Side-chain replacements in an antibody Fv against a bacterial transcriptional regulator

The target is a transcriptional regulator from Gammaproteobacteria, possibly just one domain of it. The site spans two helices, a neighboring strand and several loops. Everything said here about structures and binding comes from computational prediction, with nothing measured.

Target sequence: MKKLSIVVHTSLQQELADCLRSLNLQSFMFSHIEEHSSQHKQDAFLSARDKVVGYVPKVRADILLDDERAKTLIDELRGGESFAGKGVYWVCDVEEAGAL

Starting Fv: VH: EVQLLESGGGLVQPGGSLRLSCAASGFKHKIGTMSWVRQAPGKGLEWVSAIYGYSGDTYYADSVKGRFTISRDNSKNTLYLQMNSLRAEDTAVYYCAKQKPIIRVLDFWGQGTLVTVSS VL: DIVMTQSPDSLAVSLGERATINCKSSQSLNTFFGFRPQEAWYQQKPGQPPKLLIYWADNRESGVPDRFSGSGSGTDFTLTISSLQAEDVAVYYCQQHRSYPFTFGQGTKVEIK

The predicted pose of the binder on its target:
């Protein structure tokens, strides 16, 4: 059991949501987040607004998957054109999950 | 027109080698995971191997591990199966198939190429 | 490996009547949180490659006639052809797509009688 987290700029939220709908999941969750960096002035992808406010607005998708489905999704996201070079992901082990 | 076209089948003696190819054309999107599936004459389907589109990670059926090697050349949209140490039980029609993204079912199949292993 | 077992091995059905094929897996094909079962059905006519009919136990692939339906969860699955047509004469295979190695049932031959 894995938790897959995917972080992209908020401008890509709809594109990511459309991608995740193809998984036929019961649901998936977005969190709106701020990315802070000691180097944010140098980032070529920051908008003029992002440089003024001092952080980059991003969304994080969190998805619970078995190991093989998580590996498959990561491979397809990295091999596709929509998100390559436009985000980060990480995977965590999940000890227990269930319905209440 | 979407097409998967296998080639490289033929007659080979036990212990011999063959390399199968599968050329993909006409697909709107980059092809992700691909598989080989075989069918012995008059028998059912046996999944043989799969290879991921980006990582190139590979999986094999136990019956072929150590003897067969799946590979791909994404610049040519071509899938390969190197078959070594062939045995009579490897005699089959070999199909190239595409996996449906995320879902992983085999949603498009080639016409197959016959491999016959006999003395 | 997950073993897939079909029944019957062959089936003769009159035109316009219902054909039913059963498939049993050695392990649950449900995914985490009870998402759709990782079970599929393929049709293979003589001299042709297999054709995907159904995935996720009950989801018809695009272009598949609605007389084909699937059902089931866990370890027990069914393909139903509600009104058999002449062009439905084929061998039908169930498959698990839950984990590698992917595995198929032994096949069920459907004939007109």

Numbering runs sequentially along each chain rather than by an antibody scheme. Binder residues are labeled heavy or light, and unlabeled residues are the target's. At the start, heavy CDR2 sits against K71, T72 and D75, heavy CDR3 reaches L23 and L73, and light CDR1 lies near M1 and Q26. Each variant is compared with the working design, meaning the best one so far.

The first variant is heavy I102->F + light T31->L + light R36->N. Heavy I102 packs against L23 and L73, with a backbone hydrogen bond to E76, while light T31 and light R36 only graze R69 and N24, respectively. The variant outperforms the start in silico and becomes the working design. Heavy F102 now touches C19, L23, L73, E76 and L77, light L31 rests on R69, and light N36 stays marginal. The ring plausibly fills the hydrophobic patch between the helices better, though the three replacements cannot be credited separately.

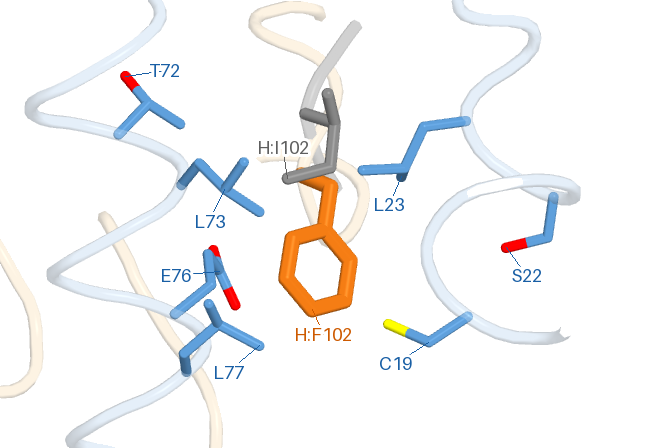
Heavy I102->F near target C19, L23, L73, E76 and L77, with the old side chain gray, the new one orange and target residues blue. These views use one predicted model apiece and draw its polar contacts as dashes; the text counts only contacts that most of the models share.

Light F33->N replaces a ring lying against M1, L64 and A97. Predicted affinity is higher, so the replacement is kept. The asparagine hydrogen-bonds to the backbone of Q26, S27 and L64, and light F35 gains a backbone-to-backbone bond with N24. A small amide can both donate and accept hydrogen bonds, which probably suits these accessible backbone groups better than a ring does.

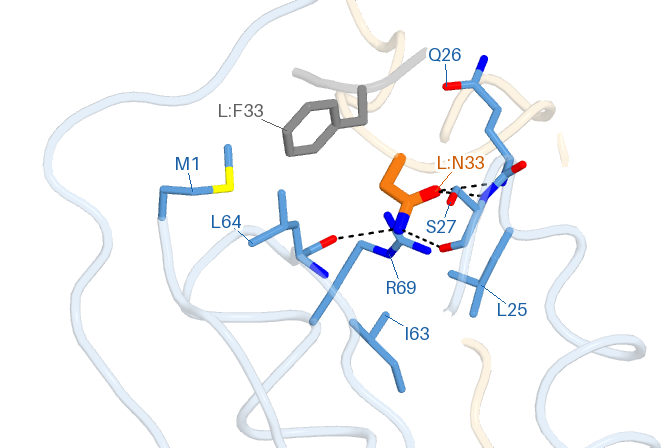
Light F33->N with target L25, Q26, S27, L64 and R69.

Next door, light F32->P changes another residue touching M1, L64 and A97. This is computed to be unfavorable and is dropped. Proline reaches only M1 and D66, and the bond from light F35 to N24 disappears. Lost hydrophobic contact and a constrained loop backbone are both likely costs.

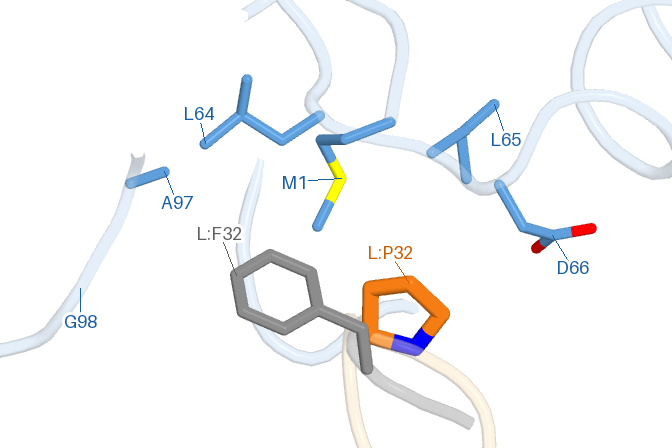
Light F32->P with target M1, L64, D66, A97 and G98.

Heavy Y54->F removes the hydroxyl from a residue that lies on R78 and G79 and bonds to D75 through its backbone. Predicted affinity is about the same, and the working design stands. Phenylalanine preserves those contacts and also packs against D75, so the hydroxyl seems dispensable.

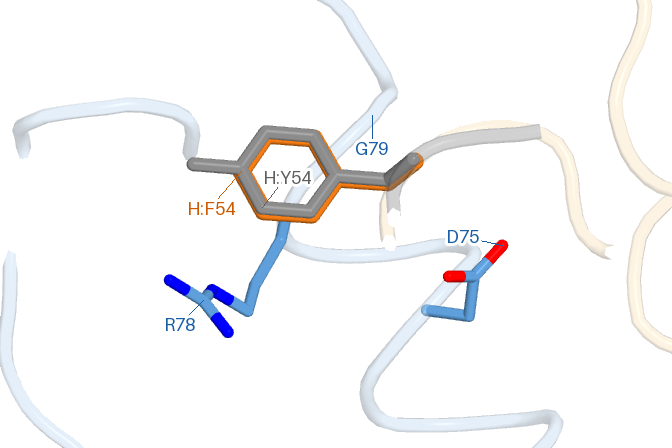
Heavy Y54->F with target D75, R78 and G79.

Heavy Y52->F makes the same change to a tyrosine that covers K71, T72 and D75 and hydrogen-bonds to T72. The computed result is essentially neutral, and the tyrosine stays. The ring keeps all three neighbors without the T72 bond, suggesting that this bond adds little.

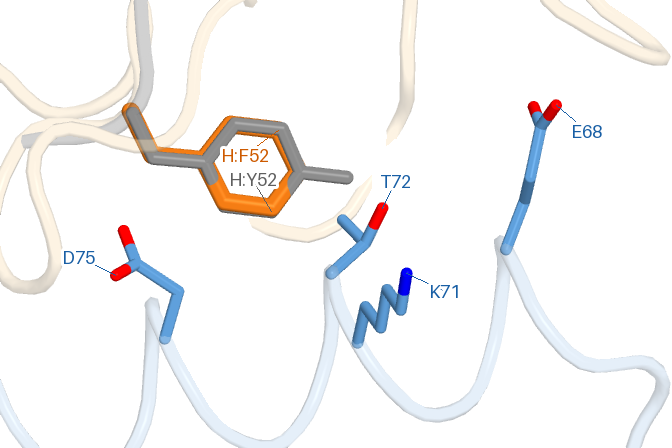
Heavy Y52->F with target K71, T72 and D75.

Heavy R104->L replaces an arginine that forms a salt bridge with E68 and leans on T72. The variant outperforms the working design in silico and takes its place. Leucine packs against R69 and T72, while light Q38 and the backbone of light H97 gain hydrogen bonds to R69. A shorter, uncharged side chain may let R69 settle into the interface, outweighing the lost salt bridge.

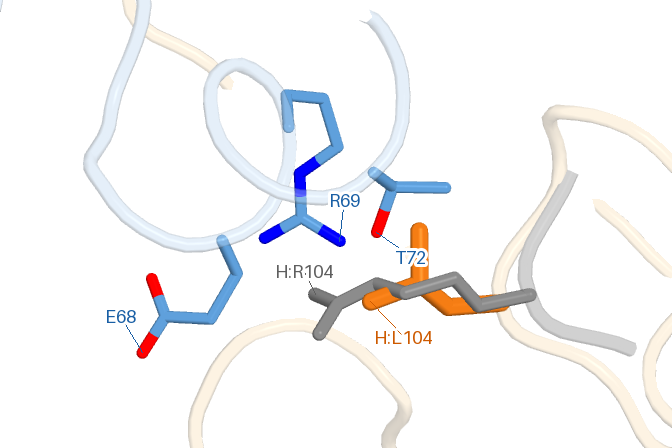
Heavy R104->L with target E68, R69 and T72.

Heavy Y54->F + light F32->E + light F35->P alters three aromatic residues. Heavy Y54 contacts D75, R78 and G79, light F32 covers M1, L64, A97 and G98, and light F35 lies along N24, L25 and Q26. Predicted affinity is lower, and none is kept. Light E32 retains only M1, and light P35 only N24, without the backbone bond. Since the heavy replacement is neutral alone, the loss probably comes from stripping the light loop of its rings.

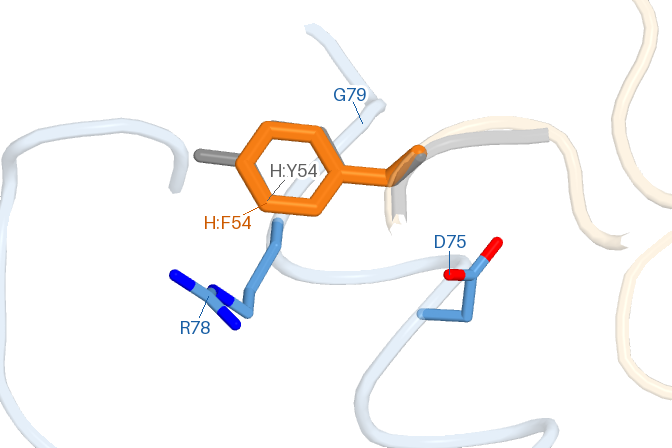
Heavy Y54->F, one of this variant's replacements, with target D75, R78 and G79.

In heavy Y52->R + heavy Y54->F + light R98->N, the two tyrosines line the helix from K71 to G79, and light R98 forms salt bridges with D66 and E68 while sitting close to the like-charged R69. The variant performs about as well as the working design in silico and is not adopted. Heavy R52 bridges to E68 and still bonds to T72, and light N98 bonds to R69. The salt bridges of light R98 are gone, as is the one from heavy D57 to K71, so gains and losses may cancel.

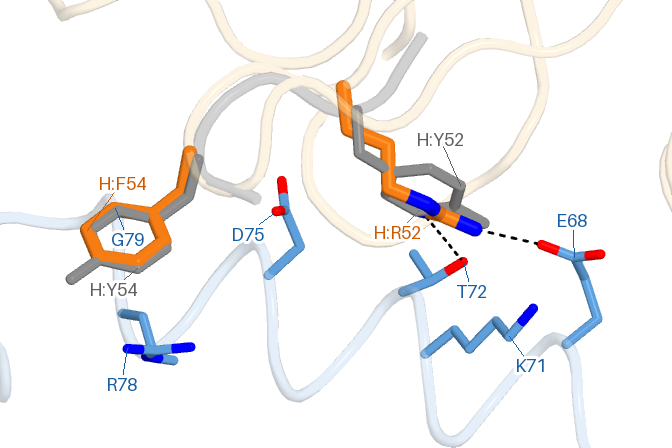
Heavy Y52->R + heavy Y54->F with target E68, K71, T72, D75, R78 and G79.

Heavy Q99->A + light N33->F + light S99->R combines changes at two fringe positions with one at the asparagine bonded to Q26, S27 and L64. Heavy Q99 just brushes T72, and light S99 brushes E68 and R69. The combination is computed to be unfavorable and is discarded. Heavy A99 has no stable contact, light R99 remains peripheral, and light F33 touches only L64. Losing the asparagine's hydrogen bonds is the likeliest cause, in line with the earlier opposite replacement.

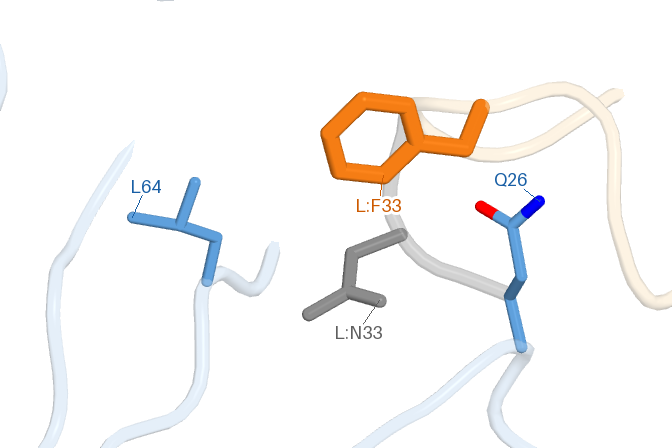
Light N33->F with target Q26 and L64, the old binder superimposed on the new pose.

Heavy F102->L + light F32->Y + light N33->D changes the ring on C19, L23, L73 and E76, the ring on M1, L64, A97 and G98, and that same asparagine. Predicted affinity is far lower, so the working design stays. The binder shifts on the target, with heavy L102 now against L25, R69 and L73. Light Y32 keeps most of the old packing, but light D33 only skims A99. Aspartate cannot donate hydrogen bonds to backbone carbonyls and leucine fills less space, so two anchors may be weakened at once.

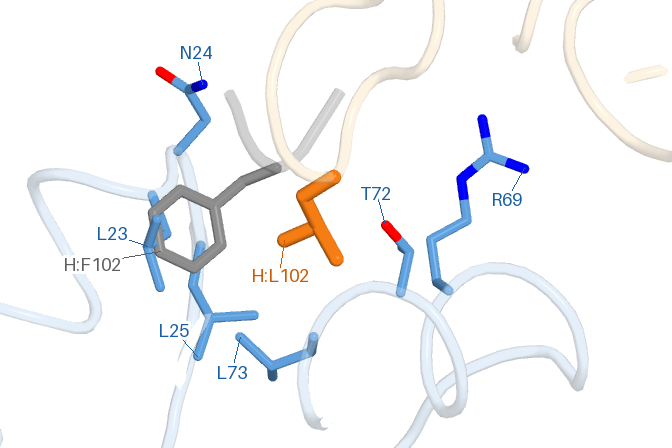
Heavy F102->L with target L23, L25, R69 and L73, the old binder superimposed on the new pose.

Light R98->K keeps the positive charge at the position that pairs with D66 and E68. Predicted affinity hardly moves, and arginine is retained. Lysine makes only the backbone bond to R69. The salt bridges apparently bring little net benefit, perhaps because repulsion from R69 offsets them.

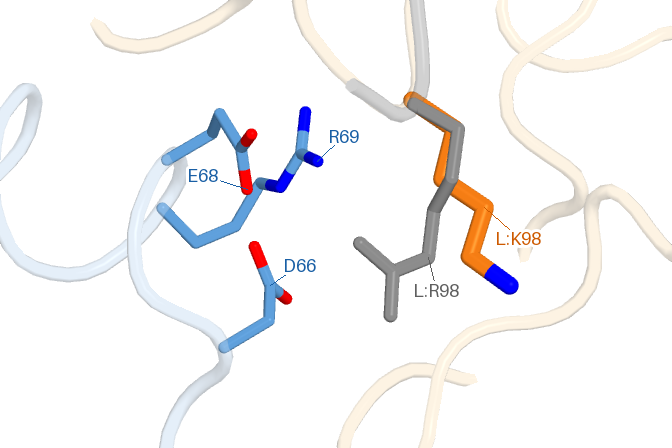
Light R98->K with target D66, E68 and R69.

Light F35->P, now on its own, replaces the residue that packs along N24, L25 and Q26 and pairs with the N24 backbone. It underperforms in silico and is set aside. Proline has only glancing contact with N24 and Q26, and heavy F102 moves off C19 and E76. Proline offers neither the broad ring nor a backbone NH, and either absence could explain the loss.

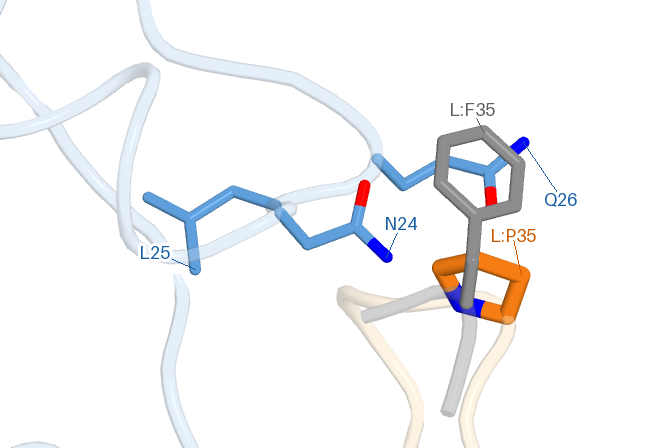
Light F35->P with target N24, L25 and Q26.

Heavy Y52->H + heavy Y54->K + heavy S55->T changes both tyrosines along the K71 to G79 stretch, plus a serine hydrogen-bonded to K71 and D75. This is computed to be strongly unfavorable and is not carried forward. Heavy H52 and heavy T55 merely touch D75, and heavy K54 touches only G79. The loop's hydrogen bonds to D75 vanish, including the one from heavy G53. That network probably holds the loop on the helix, although no single replacement can be blamed.

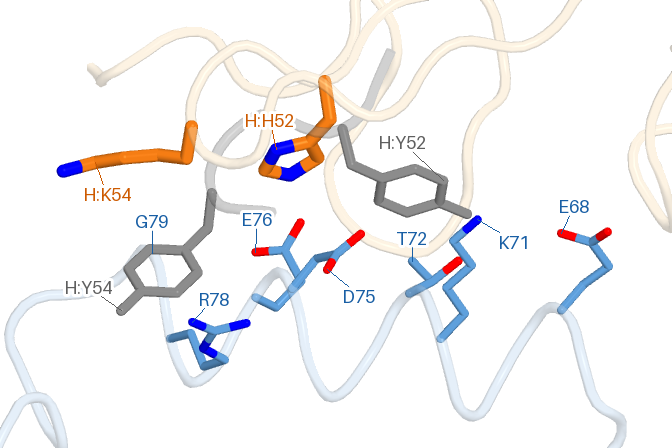
Heavy Y52->H + heavy Y54->K with target K71, T72, D75, R78 and G79.

Heavy P101->R replaces a proline in faint contact with E76. In silico the variant is about level with the working design, which is kept. Arginine remains just as peripheral and forms no salt bridge, so a nearby opposite charge seems insufficient by itself.

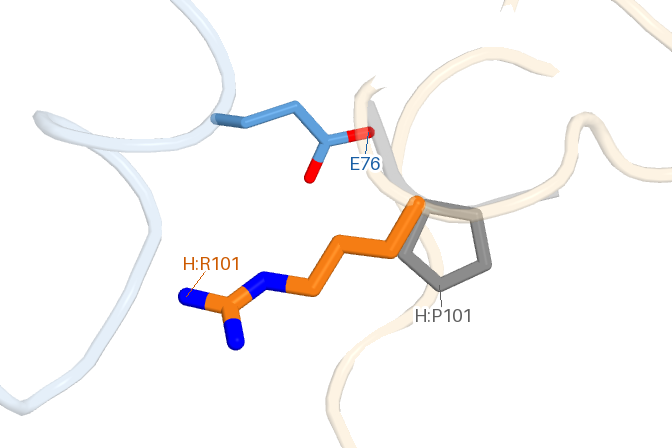
Heavy P101->R with target E76.

In light F32->K + light N36->G + light S99->R, the original residues respectively cover M1, L64, A97 and G98, hydrogen-bond to N24, and graze E68 and R69. Predicted affinity drops sharply, and the variant is rejected. Light K32 holds only M1, light G36 has no stable contact, and light R99 packs against E68. Light F35 also loses N24 and Q26. A charge on the hydrophobic patch and a flexible glycine may together unseat the loop.

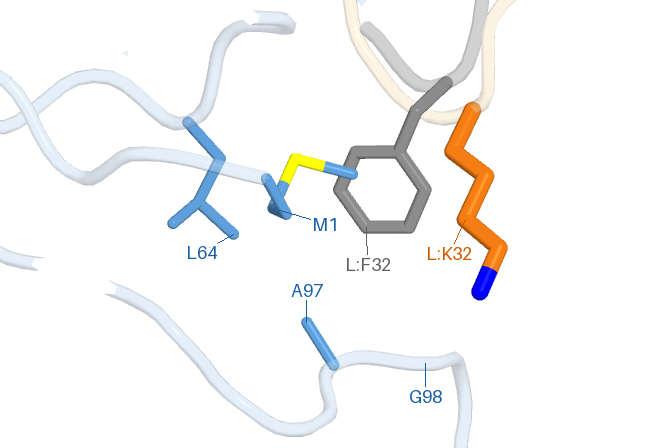
Light F32->K with target M1, L64, A97 and G98.

The best design overall carries heavy I102->F + heavy R104->L + light T31->L + light F33->N + light R36->N. It far outperforms the start in silico, and its interface is predicted with confidence.

Final Fv: VH: EVQLLESGGGLVQPGGSLRLSCAASGFKHKIGTMSWVRQAPGKGLEWVSAIYGYSGDTYYADSVKGRFTISRDNSKNTLYLQMNSLRAEDTAVYYCAKQKPFILVLDFWGQGTLVTVSS VL: DIVMTQSPDSLAVSLGERATINCKSSQSLNLFNGFNPQEAWYQQKPGQPPKLLIYWADNRESGVPDRFSGSGSGTDFTLTISSLQAEDVAVYYCQQHRSYPFTFGQGTKVEIK

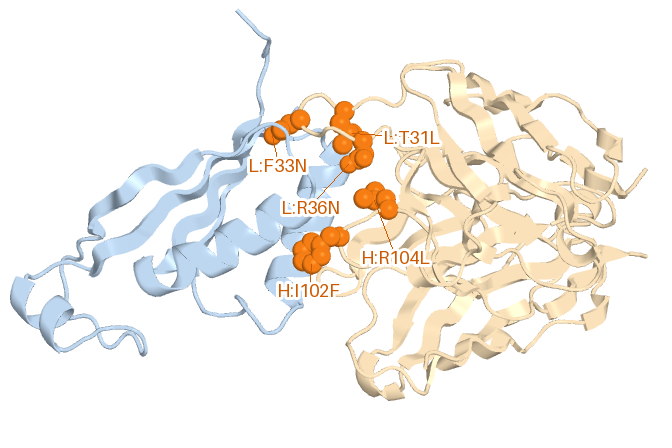
The final complex, with the target pale blue, the binder pale orange and side chains that differ from the start as orange spheres.

For this target, the predictions favor a large hydrophobic side chain at heavy 102 against C19, L23 and L73, although that position is never varied alone, and leucine over arginine at heavy 104 beside R69. In light CDR1 they favor phenylalanines at 32 and 35 around an asparagine at 33 that bonds to the target backbone. Heavy CDR2 is best left with its hydrogen bonds to D75 intact, while either tyrosine hydroxyl appears optional, as do the salt bridges at light 98. They disfavor proline at light 32 or 35 and phenylalanine at light 33. On evidence from combined replacements only, charges at light 32 or 33 and wholesale changes to heavy 52, 54 and 55 are also best avoided.